A lone tyrosine stood at one end of the binding site on ClpB from Betaproteobacteria, with a largely hydrophobic surface stretching away from it. The target sequence, which may cover just one domain of the protein, was paired with an 82-residue minibinder. All structures and binding effects described here, however plausible, were computed and not measured.

Target sequence: MQLDVSDAALELVGKVGYDPVFGARPLKRAIQQEIENPLAKLILAGAFGPKDEIRVHIREGKFVFDQGTSKT

Starting binder: SNEEEEEEEEIEKEVERSLDGLEKEFDKVIAKGGDPAKIKKLKRKLDSVLNKAAPKLKKKTFLRLLKKILKIRIKVLAKALQ

In silico complex, binder last:
């Protein structure tokens, strides 16, 4: 399973979670809430397989997860 | 300032080296079946690297390193869910 994170998605995660005063805790939370948790639900639901490329990008201000082409 | 740029570059290199080492450790654990206890330990180390790096780096540099961190975390997540 491979990950392709768009620059827009990376910037949004960093904007939400990067804070020089509070350190990495908001960032860790943002990664979990905005990327890991939704992605885990999709994987468990069968949207992505072990050979898939997962693309994380932004549409209308929201994280969108697309799958790559599967040959299996 | 040149001193500030040189210090940031040094910190970036140190962080990249730490992330590369952690990625190799994750890959090794995943290849052996992904022991949940070892994965949890390595995640804590990854969080520690992130926590140390975030206040020392400018946004652009940090976002570049964040991409590496996300790649590692998602690889681990995918293995844990299989």
């Amino acid at each position: 399973m491979q990950l392709d994170v768009s620059d827009a998605a990376l910037e949004l995660v960093g904007k939400v979670g990067y804070d020089p005063v509070f350190g990495a805790r908001p960032l860790k939370r943002a990664i979990q809430q905005e990327i890991e948790n939704p992605l885990a639900k999709l994987i468990l639901a069968g949207a992505f397989g072990p050979k898939d490329e997962i693309r994380v990008h932004i549409r209308e201000g929201k994280f969108v997860f697309d799958q790559g082409t599967s040959k299996t | 300032s040149n001193e500030e740029e040189e210090e940031e570059e040094e910190i970036e290199k140190e962080v990249e080296r730490s992330l590369d080492g952690l990625e190799k450790e994750f890959d090794k654990v995943i290849a052996k079946g992904g022991d949940p206890a070892k994965i949890k330990k390595l995640k804590r180390k990854l969080d520690s690297v992130l926590n140390k790096a975030a206040p020392k780096l400018k946004k652009k540099t940090f976002l570049r390193l964040l991409k590496k961190i996300l790649k590692i975390r998602i690889k681990v997540l995918a293995k844990a869910l299989q």

In the starting model, the binder's second helix lay against target Y18, A24, L27 and K28. Its third helix ran from target Y18 past L10, I31 and I35 to I43 and L44. Each design was made from, and compared with, the best binder so far, called the reference.

The first design combined D47I and N51V in the second helix. D47 had formed a salt bridge with target K28, while N51 had only grazed target A24. Predicted affinity after the pair stood above that of the starting binder, and this design became the reference. I47 lay against target A24, L27, K28 and I31, and V51 against G23 and A24, although binder A54 lost a backbone hydrogen bond to target Y18. The added nonpolar contact probably outweighed the lost polar bonds, but neither edit could be credited alone.

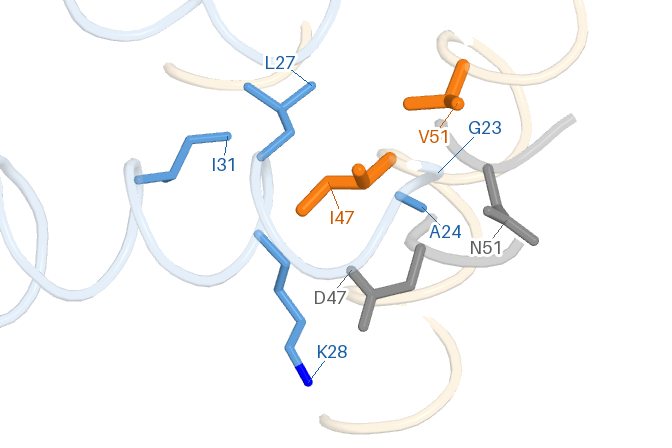
D47I and N51V beside target G23, A24, L27, K28 and I31, with old side chains in gray, new ones in orange and target residues in blue. In every panel, a dashed line is a polar contact in that particular model; only those that persist from model to model count as bonds in the text.

F62T changed a third-helix residue whose ring had rested on target G17 and Y18. Under this edit, modelled affinity went down. T62 touched target F22 instead, suggesting that a short, branched side chain could not cover the surface the ring had occupied.

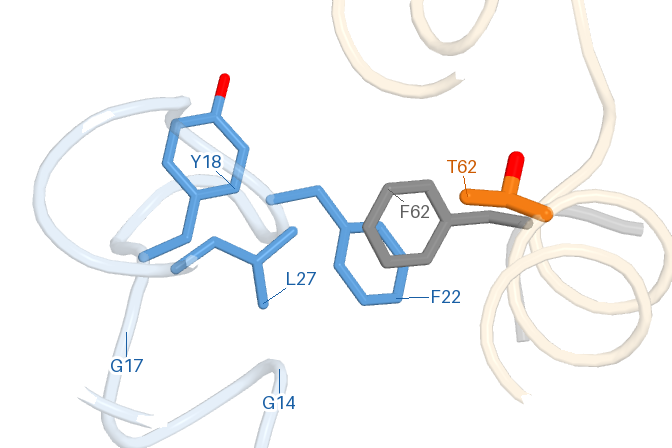
F62T with target G14, G17, Y18, F22 and L27.

One turn along the helix, L66A replaced a leucine that had leaned on target L10. The edit was predicted to be strongly unfavorable for binding. A66 had no lasting contact with the target, and binder I47 and L70 both lost touch with target I31. The leucine's bulk seemed to support the packing of its neighbors as well as its own.

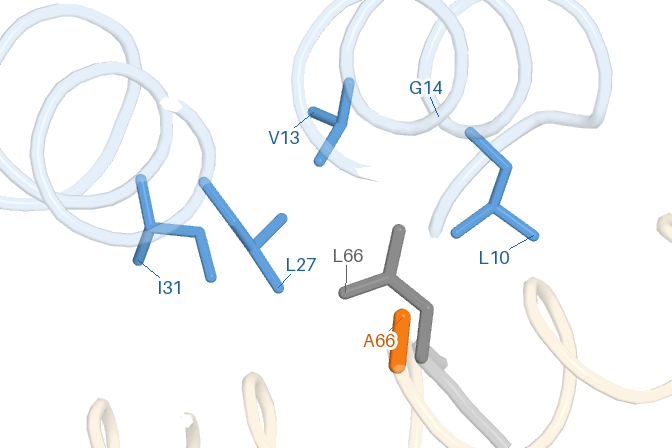
L66A with target L10, V13, G14, L27 and I31.

V51P and L70R came together. V51 had covered target G23 and A24, and L70, midway along the third helix, had sat among target V5, I31 and I35. The pair was likely a major setback for binding. The binder could no longer be placed reliably on the target, so no new contacts could be read. Proline may have distorted the second helix, and arginine may have pushed a charge into a hydrophobic pocket; either could have been enough.

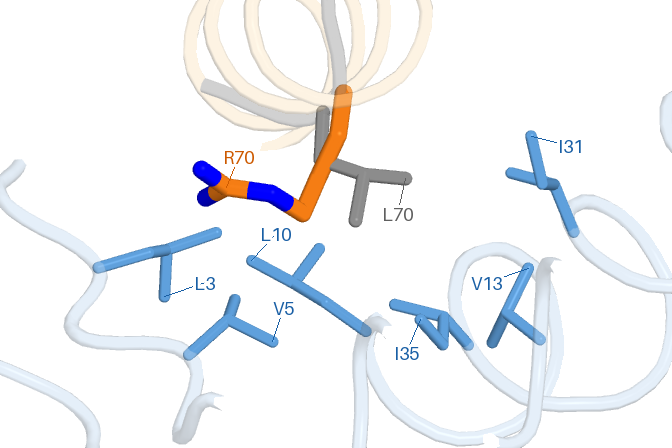
L70R with target V5, L10, I31 and I35.

The next design paired K67T with I74K in the third helix, where K67 had touched target L10 and I74 had met target L3 and L39. Computed affinity after these edits stood far below that of the reference, and the binding position was again uncertain. A charged lysine between two target leucines was a plausible cause, though this design alone could not separate the edits.

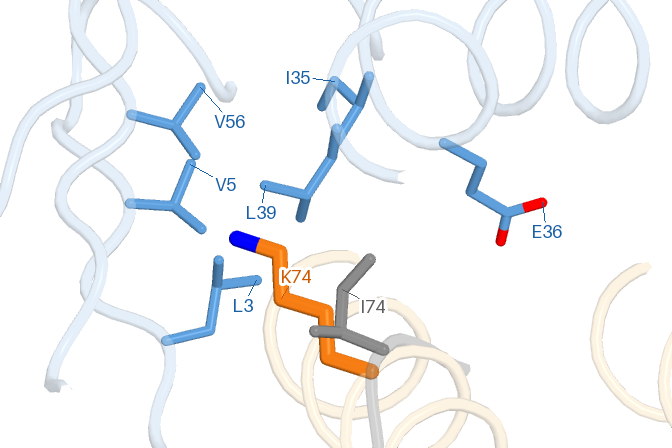
I74K, laid onto the earlier design's pose, with target L3, V5, I35, E36 and L39.

L70Y was a single edit to the leucine lodged among target V5, I31 and I35. Under it, predicted affinity fell steeply. No dependable arrangement of the complex emerged. The pocket probably could not accommodate a long, rigid ring with a polar tip.

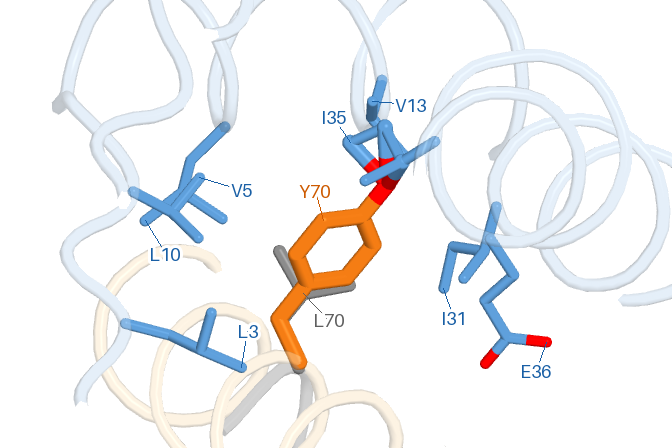
L70Y with target V5, L10, V13, I31 and I35.

L63F and L66Q altered leucines on adjacent turns of the third helix. Both had contacted target L10, and L63 had also reached target E11. Together the edits were computed to be highly unfavorable for binding. F63 met target E11 and G14, and Q66 formed a hydrogen bond to the backbone of target L10, but binder I47 lost target I31. That loss echoed L66A and suggested that a hydrogen bond was a poor substitute for hydrophobic bulk at position 66, although L63F may have contributed.

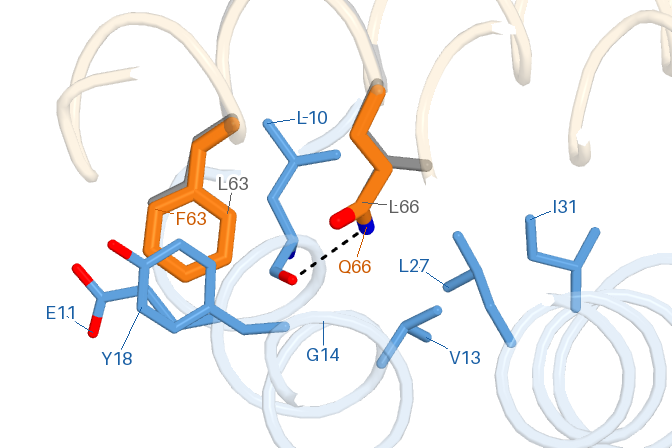
L63F and L66Q with target L10, E11, G14 and I31.

E14K, in the binder's first helix, was combined with I72V in the third. Neither original residue had made sustained contact with the target. The pair was likely a wash for binding and was not carried forward. The new side chains also stayed clear of the target, which probably explained why even a charge reversal mattered so little.

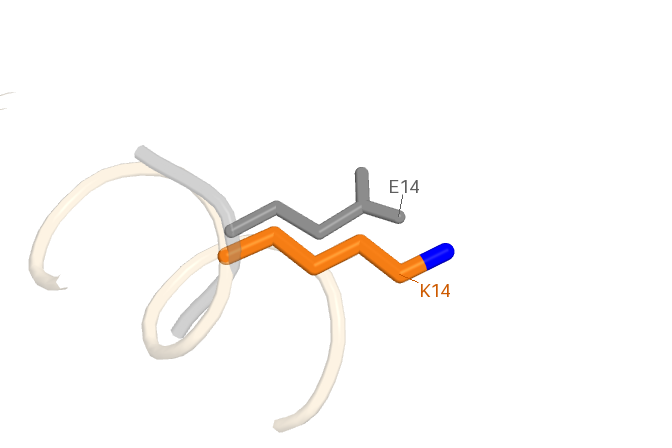
E14K on the binder, with no target residue near enough to be drawn.

F62Y added a hydroxyl to the ring that had lain on target G17 and Y18. Predicted affinity after this edit stood above that of the reference, and the design took its place. Y62 kept both contacts, settled against target G14 and formed a hydrogen bond to its backbone. Binder K59 also gained a salt bridge with target E11. Glycines leave the backbone of a helix exposed, so this patch appeared to suit a flat ring able to lie close and offer a hydrogen bond.

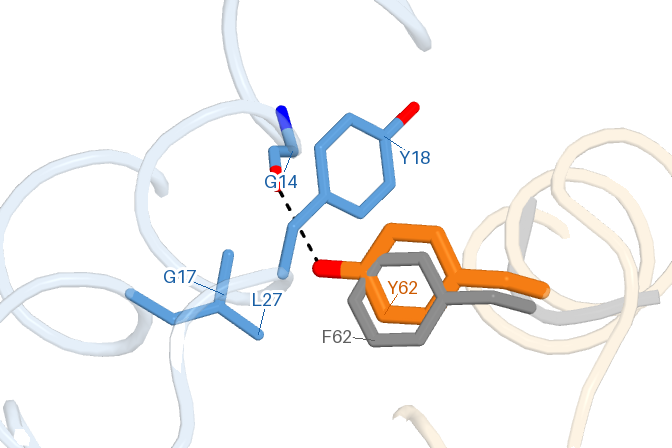
F62Y with target G14, G17, Y18 and L27.

Y62R and L63F followed, replacing that tyrosine on target G14, G17 and Y18 and the neighboring leucine on target L10. Under the pair, modelled affinity dropped sharply. R62 found no stable partner, F63 touched target E11, and binder P55 and K59 lost their respective contacts with target P20 and Y18. Removing the ring at position 62 probably loosened this end of the interface, though the share due to L63F was unknown.

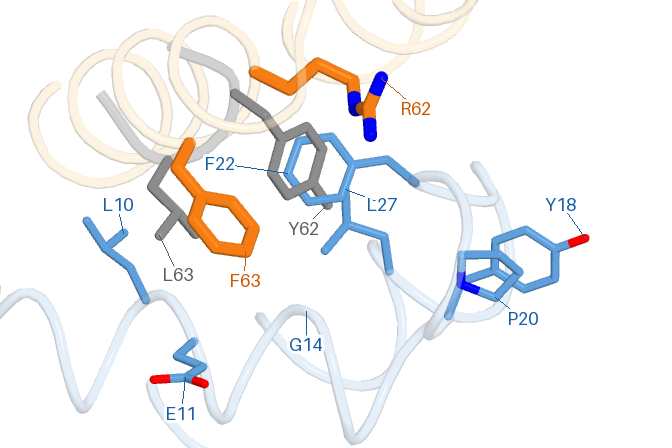
Y62R and L63F with target L10, E11, G14, Y18 and P20.

K59F and I74V fell far apart on the third helix. K59 had lain against target E11 and Y18, forming a salt bridge with the former, and I74 had touched target L3 and L39. The pair was likely an improvement in predicted binding, and both edits entered the reference. F59 spread across target E11, K15 and Y18 and made a backbone hydrogen bond to Y18, while V74 kept the isoleucine's partners. Broader packing by the ring may have more than repaid the lost salt bridge, but the edits were not tested separately.

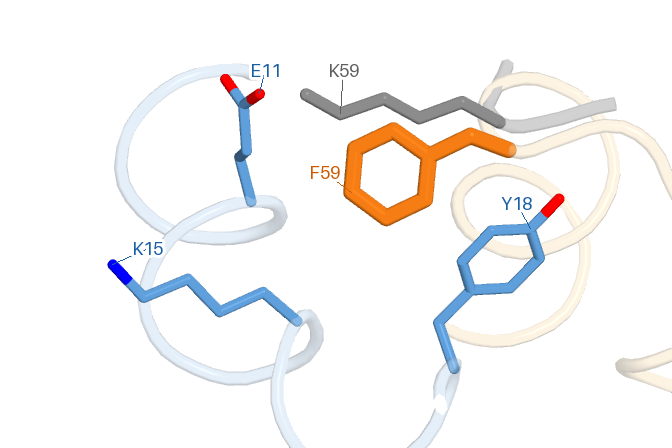
K59F with target E11, K15 and Y18.

K71R exchanged one positive side chain for another at a third-helix position that had rested on target L3. Computed affinity after the edit stood about level with that of the reference, which kept its lysine. R71 only brushed L3, and binder K67 lost contact with target V5. These peripheral contacts seemed to count for little.

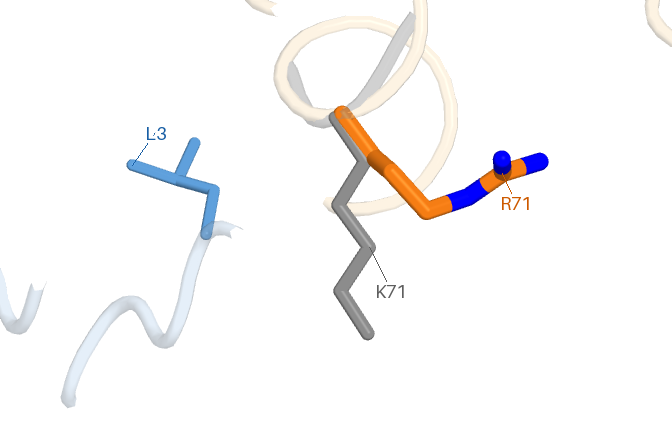
K71R with target L3.

K67W was paired with L81V. In the reference, K67 had lain along target V5 and L10 and formed a hydrogen bond to the V5 backbone, while L81, near the end of the third helix, had covered target A40, I43 and L44. Under these edits, predicted affinity went down. W67 kept the packing without the hydrogen bond, and V81 no longer reached A40. Binder L70 and K71 also lost target V5 and L3, respectively. Crowding by tryptophan, the shorter reach of valine, or both could have been responsible.

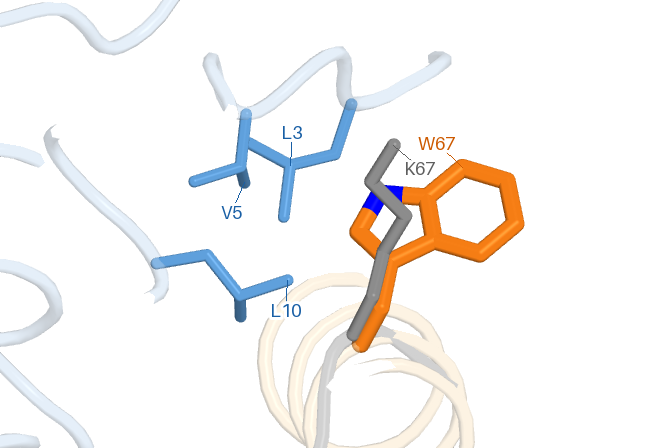
K67W with target L3, V5 and L10.

L70F put a wholly nonpolar ring in place of the leucine between target V5, I31 and I35. The edit was predicted to be very unfavorable for binding. F70 retained V5 and I31 and reached target L10 and V13, but lost I35. The contacts alone did not explain so large a drop. Taken with L70Y, it suggested that the pocket selected for leucine's size and shape, and that hydrophobicity was not enough.

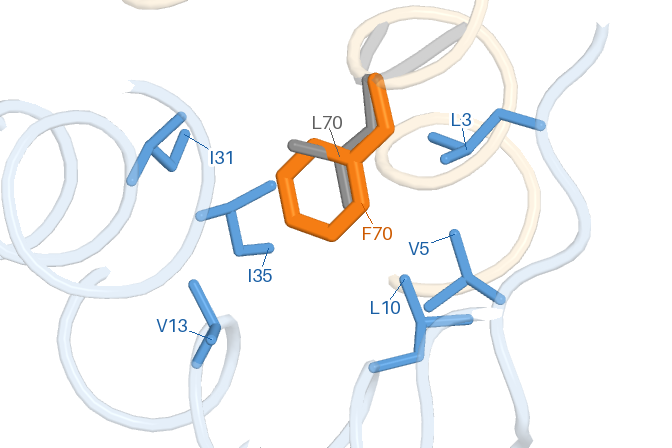
L70F with target V5, L10, V13, I31 and I35.

K67T was then made alone, replacing the lysine that had touched target V5 and L10 and bonded to the V5 backbone. For predicted binding it was likely a wash, and the reference was unchanged. T67 merely skimmed L10, so the lysine's contacts appeared dispensable. This also pointed to I74K as the damaging half of the earlier pair, although the reference had changed in between.

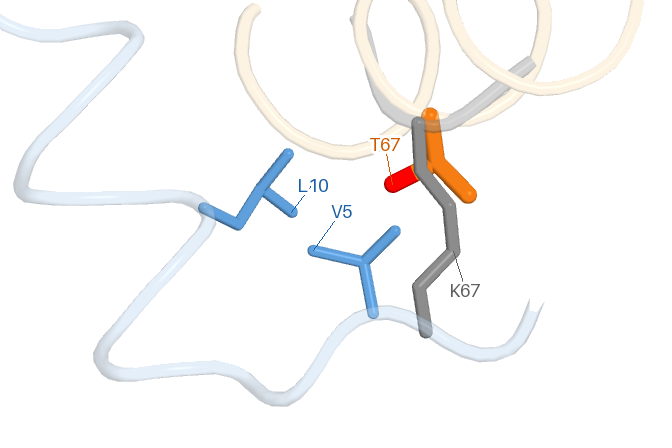
K67T with target V5 and L10.

Y62K was combined with A78T, farther along the third helix. Y62 had covered target G14, G17 and Y18, with hydrogen bonds to the backbones of G14 and Y18, and A78 had touched target M1. Modelled affinity after the pair stood far below that of the reference. T78 still met M1, but K62 held no consistent contact. Binder A54 and L57 lost their hold on target Y18, and binder P55 left target P20. The losses clustered around position 62, making the missing ring the likelier cause.

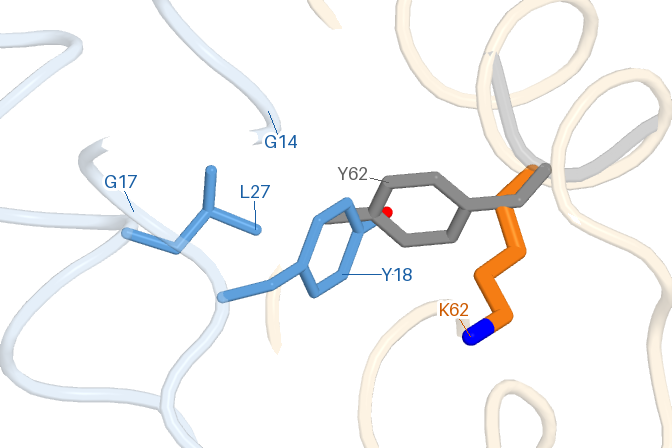
Y62K with target G14, G17, Y18 and L27.

Y62S put a small hydroxyl-bearing side chain where the tyrosine had spanned target G14, G17 and Y18. Under this edit, expected affinity went down a long way. S62 touched only Y18 and made neither hydrogen bond to the target backbone. A hydroxyl seemed useful here only with a ring to position it and to cover the glycines.

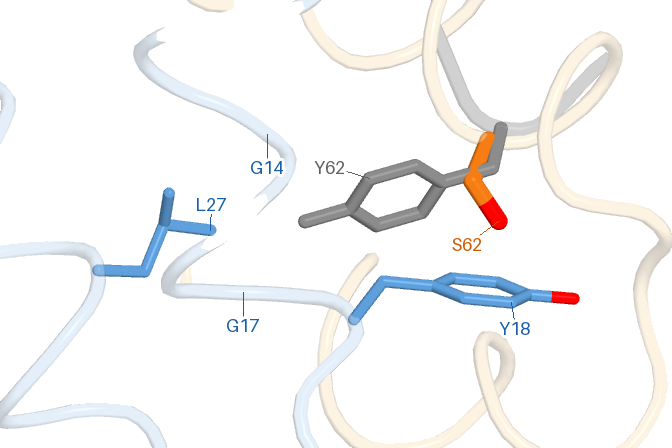
Y62S with target G14, G17, Y18 and L27.

L81M changed the leucine that had lain over target A40, I43 and L44. The edit was computed to be roughly neutral for binding and was not kept. M81 touched the same residues, suggesting that a flexible nonpolar side chain of similar size served this patch equally well.

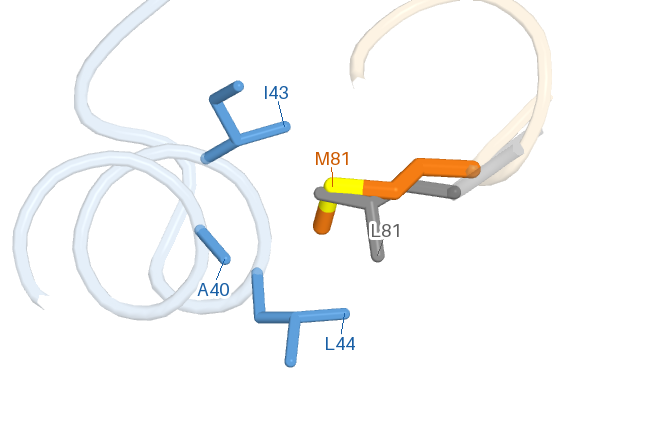
L81M with target A40, I43 and L44.

A54T enlarged a second-helix residue that had sat against target Y18. It was likely a wash for binding, and alanine stayed. T54 still touched Y18. Elsewhere, binder L66 gained target L27, while binder P55 lost target P20, F59 lost target K15, and K67 lost its hydrogen bond to target V5. These shifts were presumably minor or offset one another.

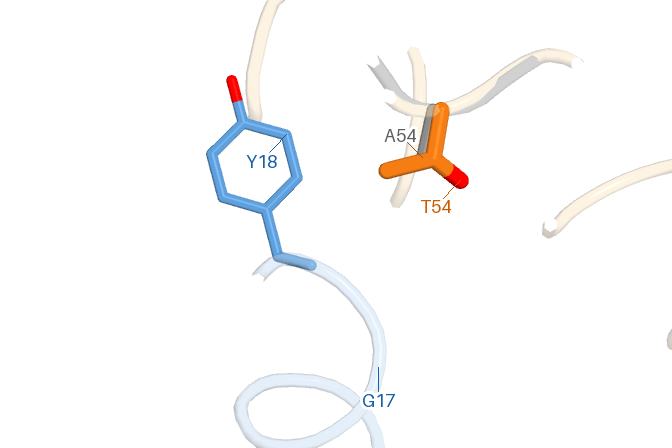
A54T with target G17 and Y18.

The best design overall carried D47I, N51V, K59F, F62Y and I74V. It was predicted to bind far better than the starting binder, and its interface was modelled with confidence.

Final binder: SNEEEEEEEEIEKEVERSLDGLEKEFDKVIAKGGDPAKIKKLKRKLISVLVKAAPKLKFKTYLRLLKKILKIRVKVLAKALQ

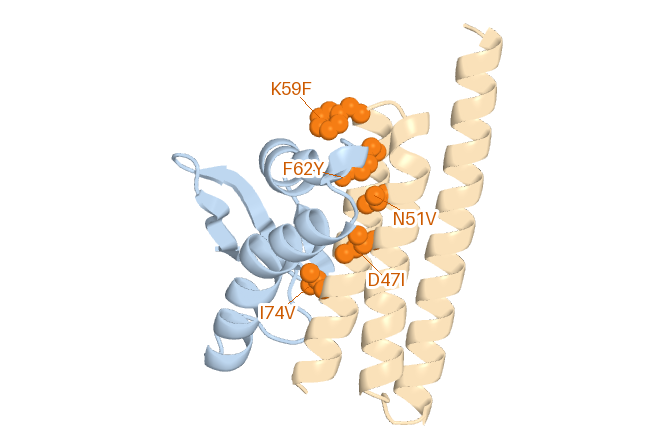
The whole final complex, with the target in pale blue, the binder in pale orange and the side chains that differ from the start as orange spheres.

The predictions favored a binder anchored by positions 62, 66 and 70 on one face of its third helix. Position 62 called for an aromatic ring over target G14, G17 and Y18, preferably tyrosine, which could also bond to the backbone. Position 66 did best with leucine against target L10, and position 70 with leucine among target V5, I31 and I35.

Around that core, the models favored nonpolar side chains. Isoleucine at 47 and valine at 51 helped as a pair near target A24, as did phenylalanine at 59, beside target Y18, together with valine at 74, against target L3 and L39. Leucine or methionine suited position 81, and there was room for threonine at 54 or 67 and arginine at 71.

The clearest choices to avoid, by the same predictions, were small side chains at 62, alanine at 66 and aromatic rings at 70. Positive charges at 62, 70 or 74, glutamine at 66, proline at 51, phenylalanine at 63, and tryptophan at 67 with valine at 81 also appeared in designs with weaker predicted binding, though each was seen only alongside another edit.